Biochemist: The target is a DUF4911 domain-containing protein from Desulfobacterales: MSTRKSYYRINRNQICFVRFILEAYEGIALMRTINAKKGIIEIMTAPGCENDVDEILHSLSQSIKMIPINGEQYNDE

The starting binder is a nanobody, numbered sequentially along its chain: QVQLQESGGGLVQAGGSLRLSCAASGRGIIVRVMGWFRQAPGKEREFVAAVSWSDGTTYNADSVKGRFTISRDNAKNTVSLQMNSLKPEDTAVYYCAALASERGGPLPQLYWGQGTQVTVSS

Structure prediction before any mutation:
């Protein structure tokens, strides 16, 4: 089992808020900023926490625009 | 259930000031983050400012930096937004938002207030 990585484009002015939200869920998800200018972020989900993180992201997406993108080129494993 | 109560909106002339307040309540409530969003007619809801309950770190959107100051009262689970040098483009419904949980409940969730109208006339 490995960490799930997913990628989103968001409004760059909201990157810090999304980070605040994810940090409040200590131990299940982390955010990395891939491109601050374009608003591209990576969300790393701990193994077994995918459903919880999906609920969080669904809740966020009702309030801010979060566009899923293909981020295979940003994976540094 | 977590409830958010906003106050302080109203009509103000350009260059004026308003102070918004929002209190979060709930049995056994634990607040992690509180902040403000706003929505003008025909536009998407946009982030304004937020403050972390853990260390008090604040963030402001670029459009309001230097004019708006977010602050918190940890003991009362209350966030305030001091809005100075208001412009007509600040006219919007302002929504309080809180990332919070209740004791014994699920993971923290994002809750929204009902909104308070701020109108800035020229």
């Amino acid at each position: 089992m490995s960490t799930r990585k997913s990628y989103y484009r968001i409004n760059r002015n909201q990157i810090c808020f999304v980070r605040f939200i994810l940090e409040a869920y200590e131990g299940i998800a982390l955010m990395r900023t891939i491109n601050a200018k374009k608003g591209i972020i990576e969300i790393m989900t701990a193994p077994g926490c995918e459903n919880d993180v999906d609920e969080i992201l669904h809740s966020l997406s009702q309030s801010i625009k979060m566009i899923p993108i293909n981020g295979e080129q940003y994976n540094d494993e | 259930q977590v409830q958010l109560q906003e106050s302080g909106g109203g009509l103000v002339q350009a260059g004026g000031s308003l102070r918004l307040s929002c209190a979060a309540s709930g049995r056994g409530i634990i607040v992690r983050v509180m902040g403000w969003f706003r929505q003008a007619p025909g536009k998407e809801r946009e982030f304004v400012a937020a403050v972390s309950w853990s260390d008090g770190t604040t963030y402001n959107a670029d459009s309001v930096k230097g004019r708006f100051t977010i602050s918190r009262d940890n003991a009362k689970n209350t966030v305030s937004l001091q809005m100075n040098s208001l412009k007509p483009e600040d006219t919007a419904v302002y929504y309080c938002a809180a990332l919070a949980s209740e004791r014994g409940g699920p993971l923290p969730q994002l809750y929204w207030g009902q909104g308070t109208q701020v109108t800035v006339s020229s």

Structural biologist: The complexes we discuss are models, and every binding outcome is predicted from them rather than measured.

Biochemist: The first round makes R32->Y in the binder's CDR1 and Y59->F in CDR2. R32 hydrogen-bonds to the backbone of target A24, and Y59 rests on target C16 and F20. What happens?

Structural biologist: Predicted affinity is higher, and this becomes the reference. Y32 packs against A24 and F59 keeps the tyrosine's partners, though binder L99 loses target Y25. Aromatic packing may suit this nonpolar patch, but neither substitution can be credited alone.

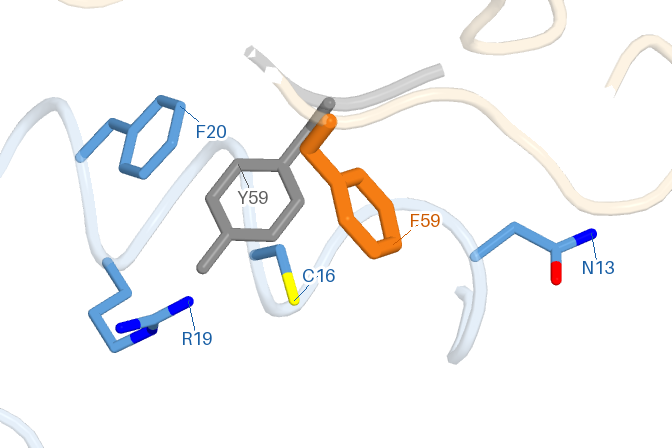
Y59->F beside target N13, C16, R19 and F20, with the old side chain gray, the new one orange and target residues blue. Dashes in these pictures mark polar contacts in a single prediction; only those that persist from model to model count as bonds in the text.

Biochemist: What about I29->L and V31->I in CDR1, with G105->S in CDR3? None of the old residues steadily touches the target.

Structural biologist: The calculation disfavors them, so the reference stays. The binder's placement becomes uncertain, and contacts don't explain why; these residues may help shape the loops.

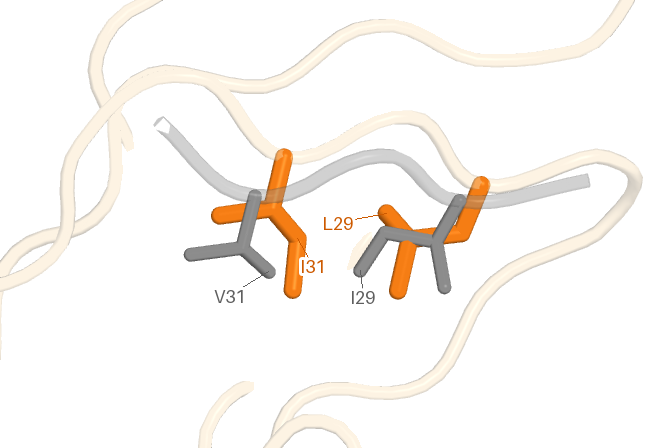
I29->L and V31->I, with no target residue near enough to be drawn.

Biochemist: And V33->S alone? This CDR1 valine lies against target F17 and F20.

Structural biologist: Predicted affinity is much lower, with no reliable binding arrangement. A small polar serine probably cannot replace valine's snug, nonpolar fit against those rings.

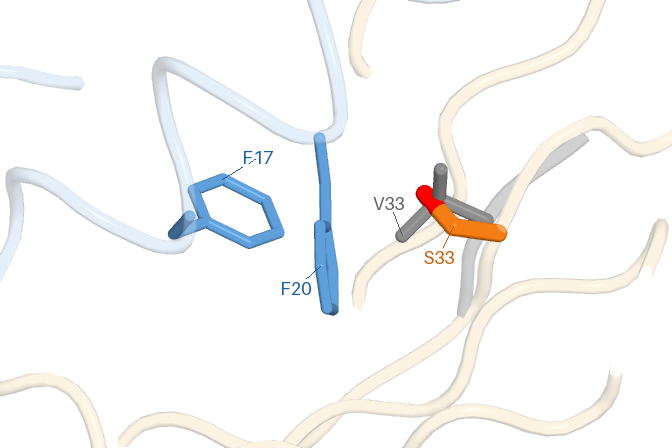
V33->S overlaid on the reference pose, with target F17 and F20.

Biochemist: A50 in CDR2 touches the same phenylalanines. How does A50->V fare?

Structural biologist: It is favored by the calculation and becomes the reference. V50 keeps both partners, and binder V33 now reaches target I21. The extra methyl groups likely fill space that alanine leaves empty.

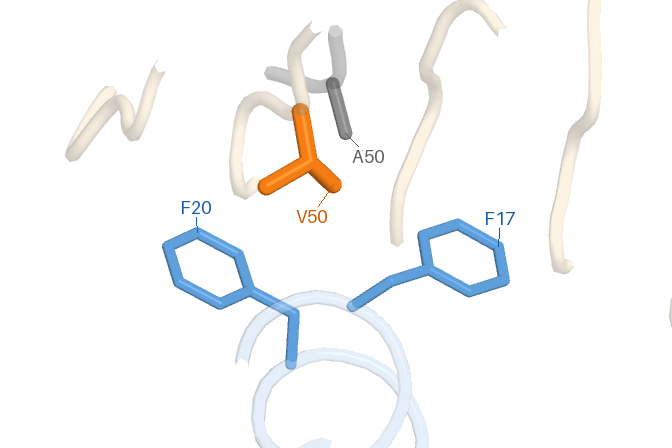
A50->V with target F17 and F20.

Biochemist: Next come Y32->W, F59->L and, in CDR3, L99->F. On the target, Y32 touches A24, F59 touches C16 and F20, and L99 touches I21 and Y25.

Structural biologist: The set is strongly disfavored by the calculation. W32 only grazes A24, L59 keeps the same partners, and F99 meets I21 and I56. Binder L107 shifts from target I56 to Y25, and P108 loses its backbone hydrogen bond to Y25, while L110 gains one to target S59. Tryptophan may fit poorly, but the blame can't be assigned.

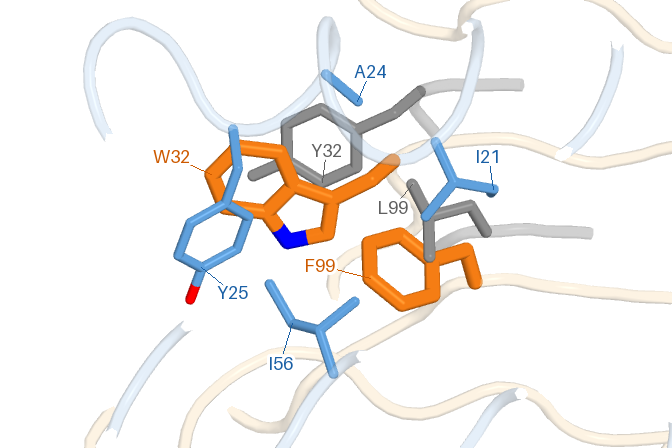
L99->F and Y32->W with target I21, A24, Y25 and I56.

Biochemist: What of S52->H, L107->N and P108->Q? S52 in CDR2 touches target F20. In CDR3, L107 lies on target D52 and I56, and P108 packs and hydrogen-bonds with Y25.

Structural biologist: Predicted affinity falls sharply, and no dependable pose emerges. Polar amides replace leucine's greasy surface and proline's rigid ring, while histidine may crowd F20. Any of these could be responsible.

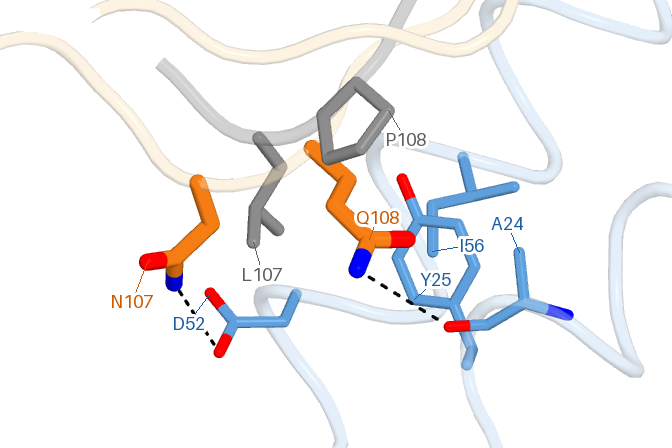
L107->N and P108->Q with target A24, Y25, D52 and I56.

Biochemist: Suppose that leucine, on target D52 and I56, changes by itself: L107->I?

Structural biologist: Predicted affinity is lower, and we keep the reference. I107 holds D52 but loses I56. With these neighbors, branching closer to the backbone seems to shorten its reach.

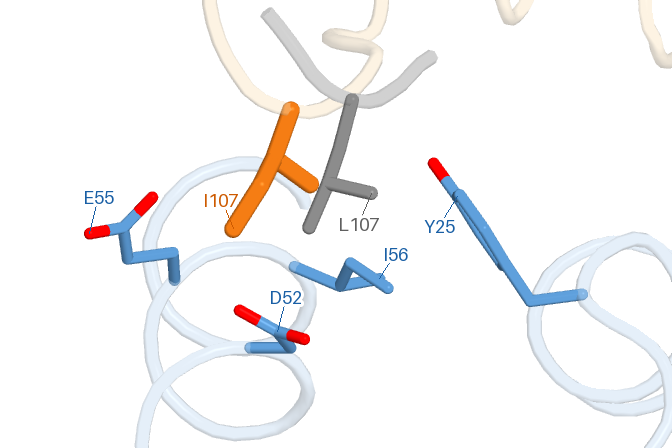
L107->I with target Y25, D52, E55 and I56.

Biochemist: And L99->Y with L107->G? The first leucine covers target I21 and Y25, the second D52 and I56.

Structural biologist: The calculation heavily disfavors the pair and cannot place the binder with confidence. Glycine removes a packing side chain and loosens the loop, while tyrosine may push a hydroxyl into nonpolar surroundings.

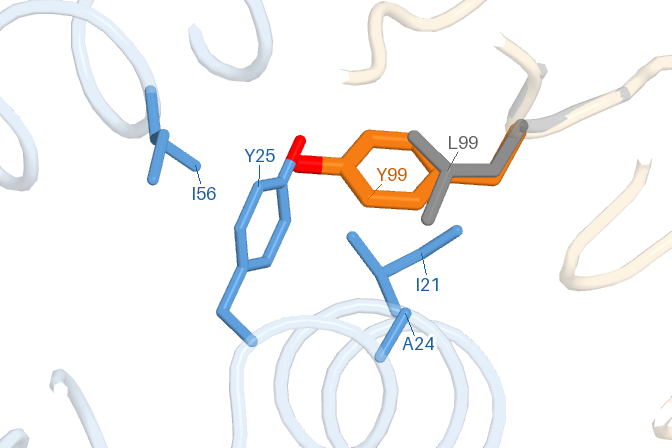
L99->Y overlaid on the reference pose, with target I21, A24, Y25 and I56.

Biochemist: Now take Y32->E, S52->F and F59->Y. Y32 sits on target A24, S52 on F20, and F59 on C16 and F20.

Structural biologist: Predicted affinity is far lower, with the pose unresolved. Glutamate could be repelled by nearby target E23, and phenylalanine may be too large for serine's place, though neither idea is tested separately.

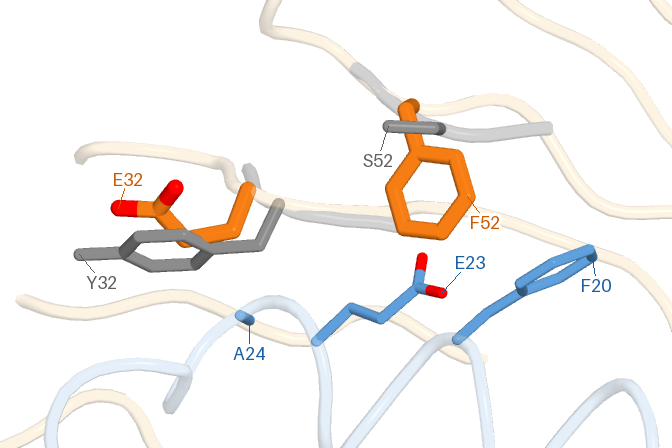
S52->F and Y32->E with target F20, E23 and A24.

Biochemist: How about V33->K and V51->Y? V33 packs against target F20 and I21, while V51 in CDR2 only brushes F20.

Structural biologist: They are strongly disfavored by the calculation, leaving no trustworthy pose. Burying lysine's charge against those hydrophobic residues would be costly, and tyrosine might also disturb CDR2.

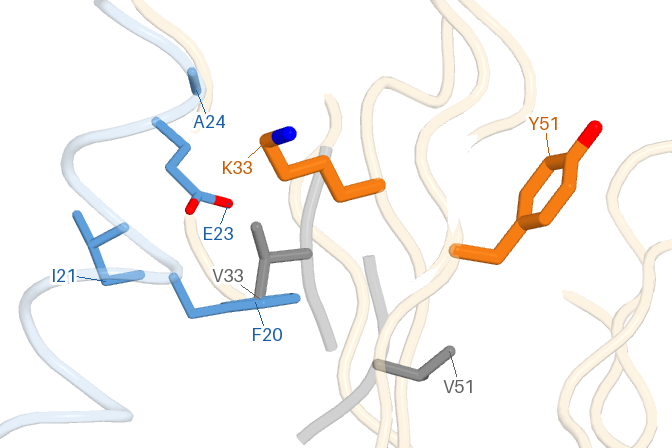
V33->K and V51->Y with target F20, I21, E23 and A24.

Biochemist: Then V51->L, F59->S and L107->D? V51 skims target F20, F59 covers C16 and F20, and L107 meets D52 and I56.

Structural biologist: Predicted affinity drops a long way. D107 brings a negative charge close to target D52 and E55, so repulsion is a likely contributor. S59 on the binder keeps the old partners with much less surface, L51 still hardly reaches F20, and Y32 loses target A24.

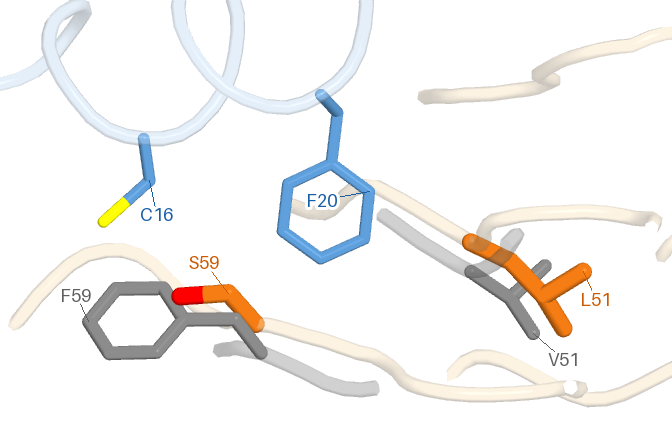
F59->S and V51->L with target C16 and F20.

Biochemist: What do T57->R, A97->E and L107->V do? T57 in CDR2 grazes target F20, A97 in CDR3 grazes F17, and L107 rests on D52 and I56.

Structural biologist: The calculation disfavors them. R57 packs on F20 and forms a salt bridge with target E23, and E97 hydrogen-bonds to target S63. But V107 loses I56, and binder L110 trades target F17 for L60. The new polar bonds apparently don't repay the lost packing and the cost of shedding water.

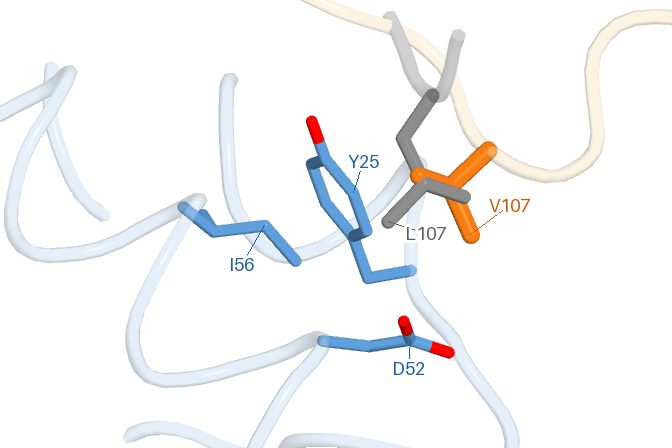
L107->V with target Y25, D52 and I56.

Biochemist: Within CDR3, consider L99->F, L107->I and Q109->S. L99 touches target I21 and Y25, L107 touches D52 and I56, and Q109 hydrogen-bonds to target S59.

Structural biologist: Predicted affinity is much higher, making this the reference. F99 packs against target I21, A24 and I56, and I107 spans Y25, D52, E55 and I56. S109 scarcely reaches target S59, but L110's backbone now hydrogen-bonds to it, while P108 loses its bond to Y25. Binder Y32 gains Y25, and T57 settles on F20. L107->I alone was disfavored, and L99->F appeared in a disfavored set, so the loop probably repacks as a unit, with no substitution taking sole credit.

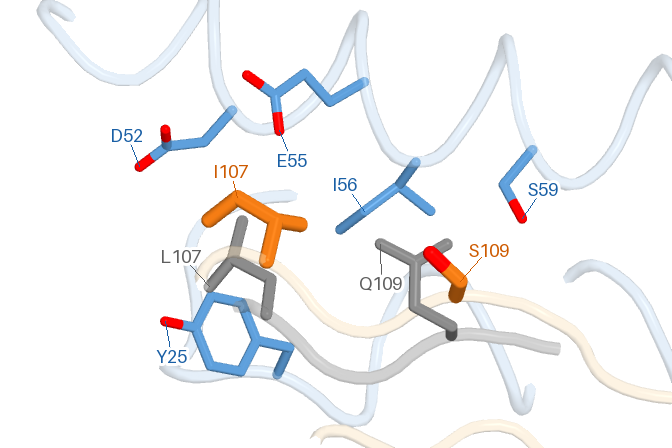
L107->I and Q109->S with target Y25, D52, E55, I56 and S59.

Biochemist: What about V51->W and A97->W? The old residues make only glancing contact, with target F20 and F17 respectively.

Structural biologist: Predicted affinity is lower. W97 packs on F17 and I21, whereas W51 finds no steady partner. Despite some new framework contacts, binder V33 loses I21, V50 loses F17 and T57 loses F20. The added bulk seems to displace existing packing.

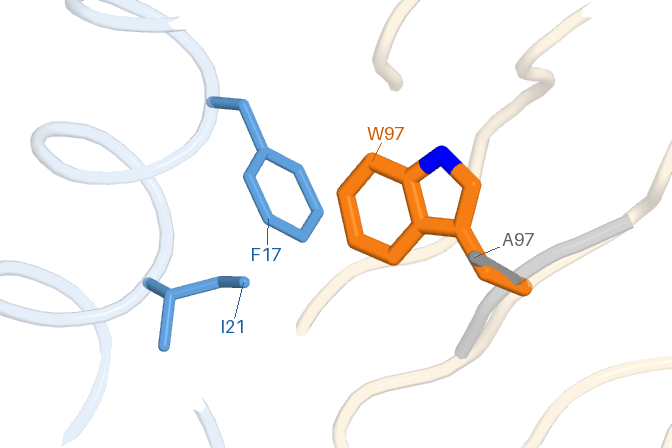
A97->W with target F17 and I21.

Biochemist: And S109->T with L110->Y? S109 lightly touches target S59, and L110 packs on F17 and L60 while its backbone bonds to S59.

Structural biologist: The calculation strongly disfavors this, and the binder's position is in doubt. Tyrosine may overfill leucine's space between the target helices, although threonine could also alter the loop.

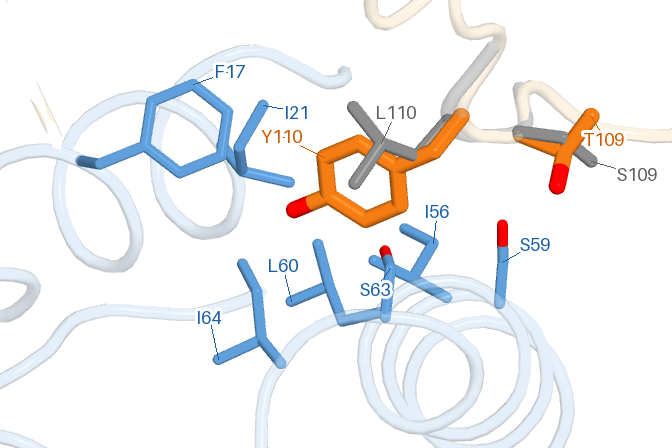
L110->Y and S109->T overlaid on the reference pose, with target F17, S59 and L60 among the residues drawn.

Biochemist: How does V33->F do, where valine meets target F20 and I21?

Structural biologist: Predicted affinity is far lower, without a credible pose. Phenylalanine is nonpolar but presumably too big. Together with the serine and lysine results, this suggests a tight site for a compact hydrophobic residue.

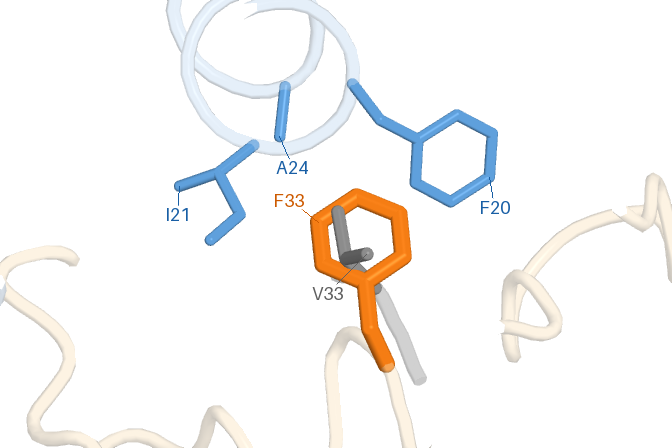
V33->F with target F20, I21 and A24.

Biochemist: What happens with F59->Y and F99->Y? F59 lies on target C16 and F20, and F99 on I21, A24 and I56.

Structural biologist: The pair is heavily disfavored by the calculation. Y59 keeps its partners. Y99 hydrogen-bonds to target Y25 and reaches L60, but leaves A24 and I56. Binder Y32 and I107 both lose Y25, and I107 loses D52 too. Accommodating the hydroxyl at 99 may disrupt the cluster.

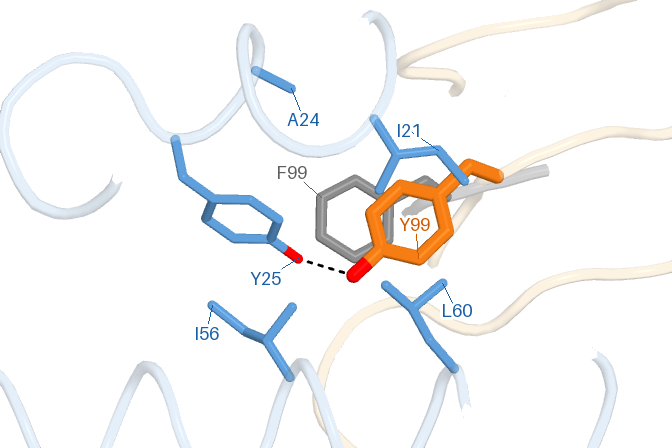
F99->Y with target I21, A24, Y25, I56 and L60.

Biochemist: And F59->K with L110->A? F59 covers target C16 and F20; L110 covers F17 and L60 and bonds to target S59.

Structural biologist: Predicted affinity is much lower. K59 loses C16, and A110 keeps the backbone bond but neither packing partner. Binder I107 also slips off target Y25 and I56. Both substitutions remove hydrophobic surface, which the hydrogen bond apparently cannot make up for.

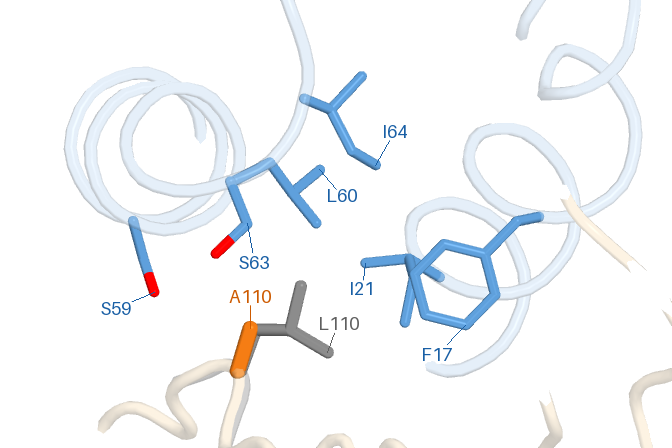
L110->A with target F17, S59 and L60 among the residues drawn.

Biochemist: What about F59->Y alone, at that contact with target C16 and F20?

Structural biologist: Predicted affinity is essentially unchanged, and the reference stands. Y59 keeps both contacts, so the hydroxyl seems unimportant here. That points to F99->Y as the trouble when the two were paired, and hints that R32->Y supplied the first round's gain.

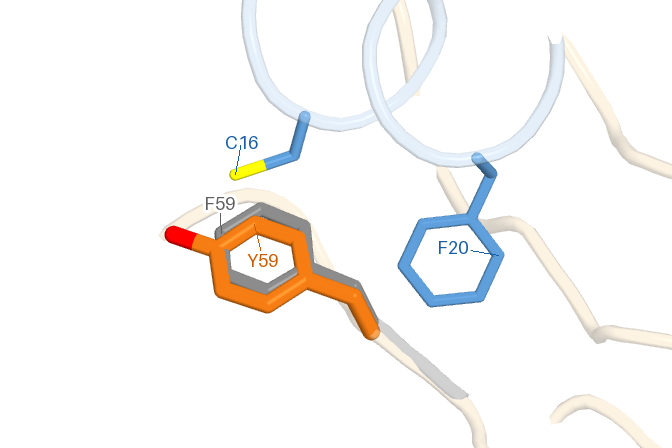
F59->Y with target C16 and F20.

Biochemist: Which design is best overall?

Structural biologist: The one carrying R32->Y, A50->V, Y59->F, L99->F, L107->I and Q109->S. Its predicted affinity is far higher than the starting binder's, and its interface is confidently modeled: QVQLQESGGGLVQAGGSLRLSCAASGRGIIVYVMGWFRQAPGKEREFVAVVSWSDGTTFNADSVKGRFTISRDNAKNTVSLQMNSLKPEDTAVYYCAAFASERGGPIPSLYWGQGTQVTVSS

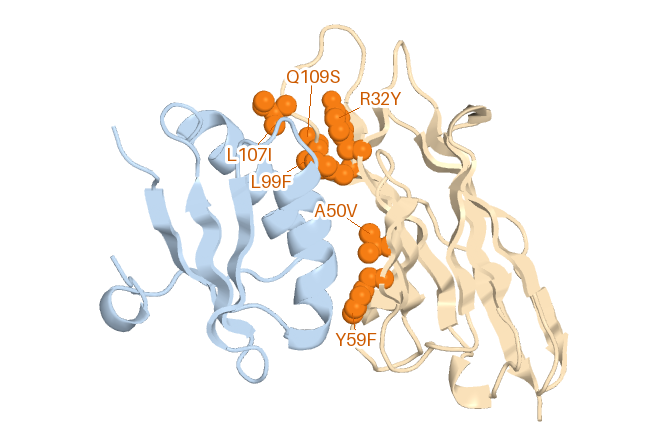
The whole final complex, with the target pale blue, the binder pale orange and side chains that differ from the start as orange spheres.

Biochemist: So what does this target want from a binder?

Structural biologist: The predictions favor closely fitted hydrophobic packing on its helices. Around target F17, F20 and I21, they favor compact valines at binder positions 33 and 50, with phenylalanine or tyrosine at 59 covering C16 and F20. Framework F37 and F47 also meet F17, and W112 bonds to target S63, though none was varied.

Around target A24, Y25 and I56, they favor Y32, F99 and P108, with I107 when accompanied by F99 and S109. Leucine at 110 covers F17 and L60 while its backbone bonds to target S59. Much of this evidence comes from combined substitutions.

They disfavor polar or bulky residues at 33 and a hydroxyl on the ring at 99. Less directly, they argue against negative charge at 107 near target D52 and E55, large rings at 51, 52 or 97, resizing L110, and giving up snug nonpolar packing for a new hydrogen bond or salt bridge.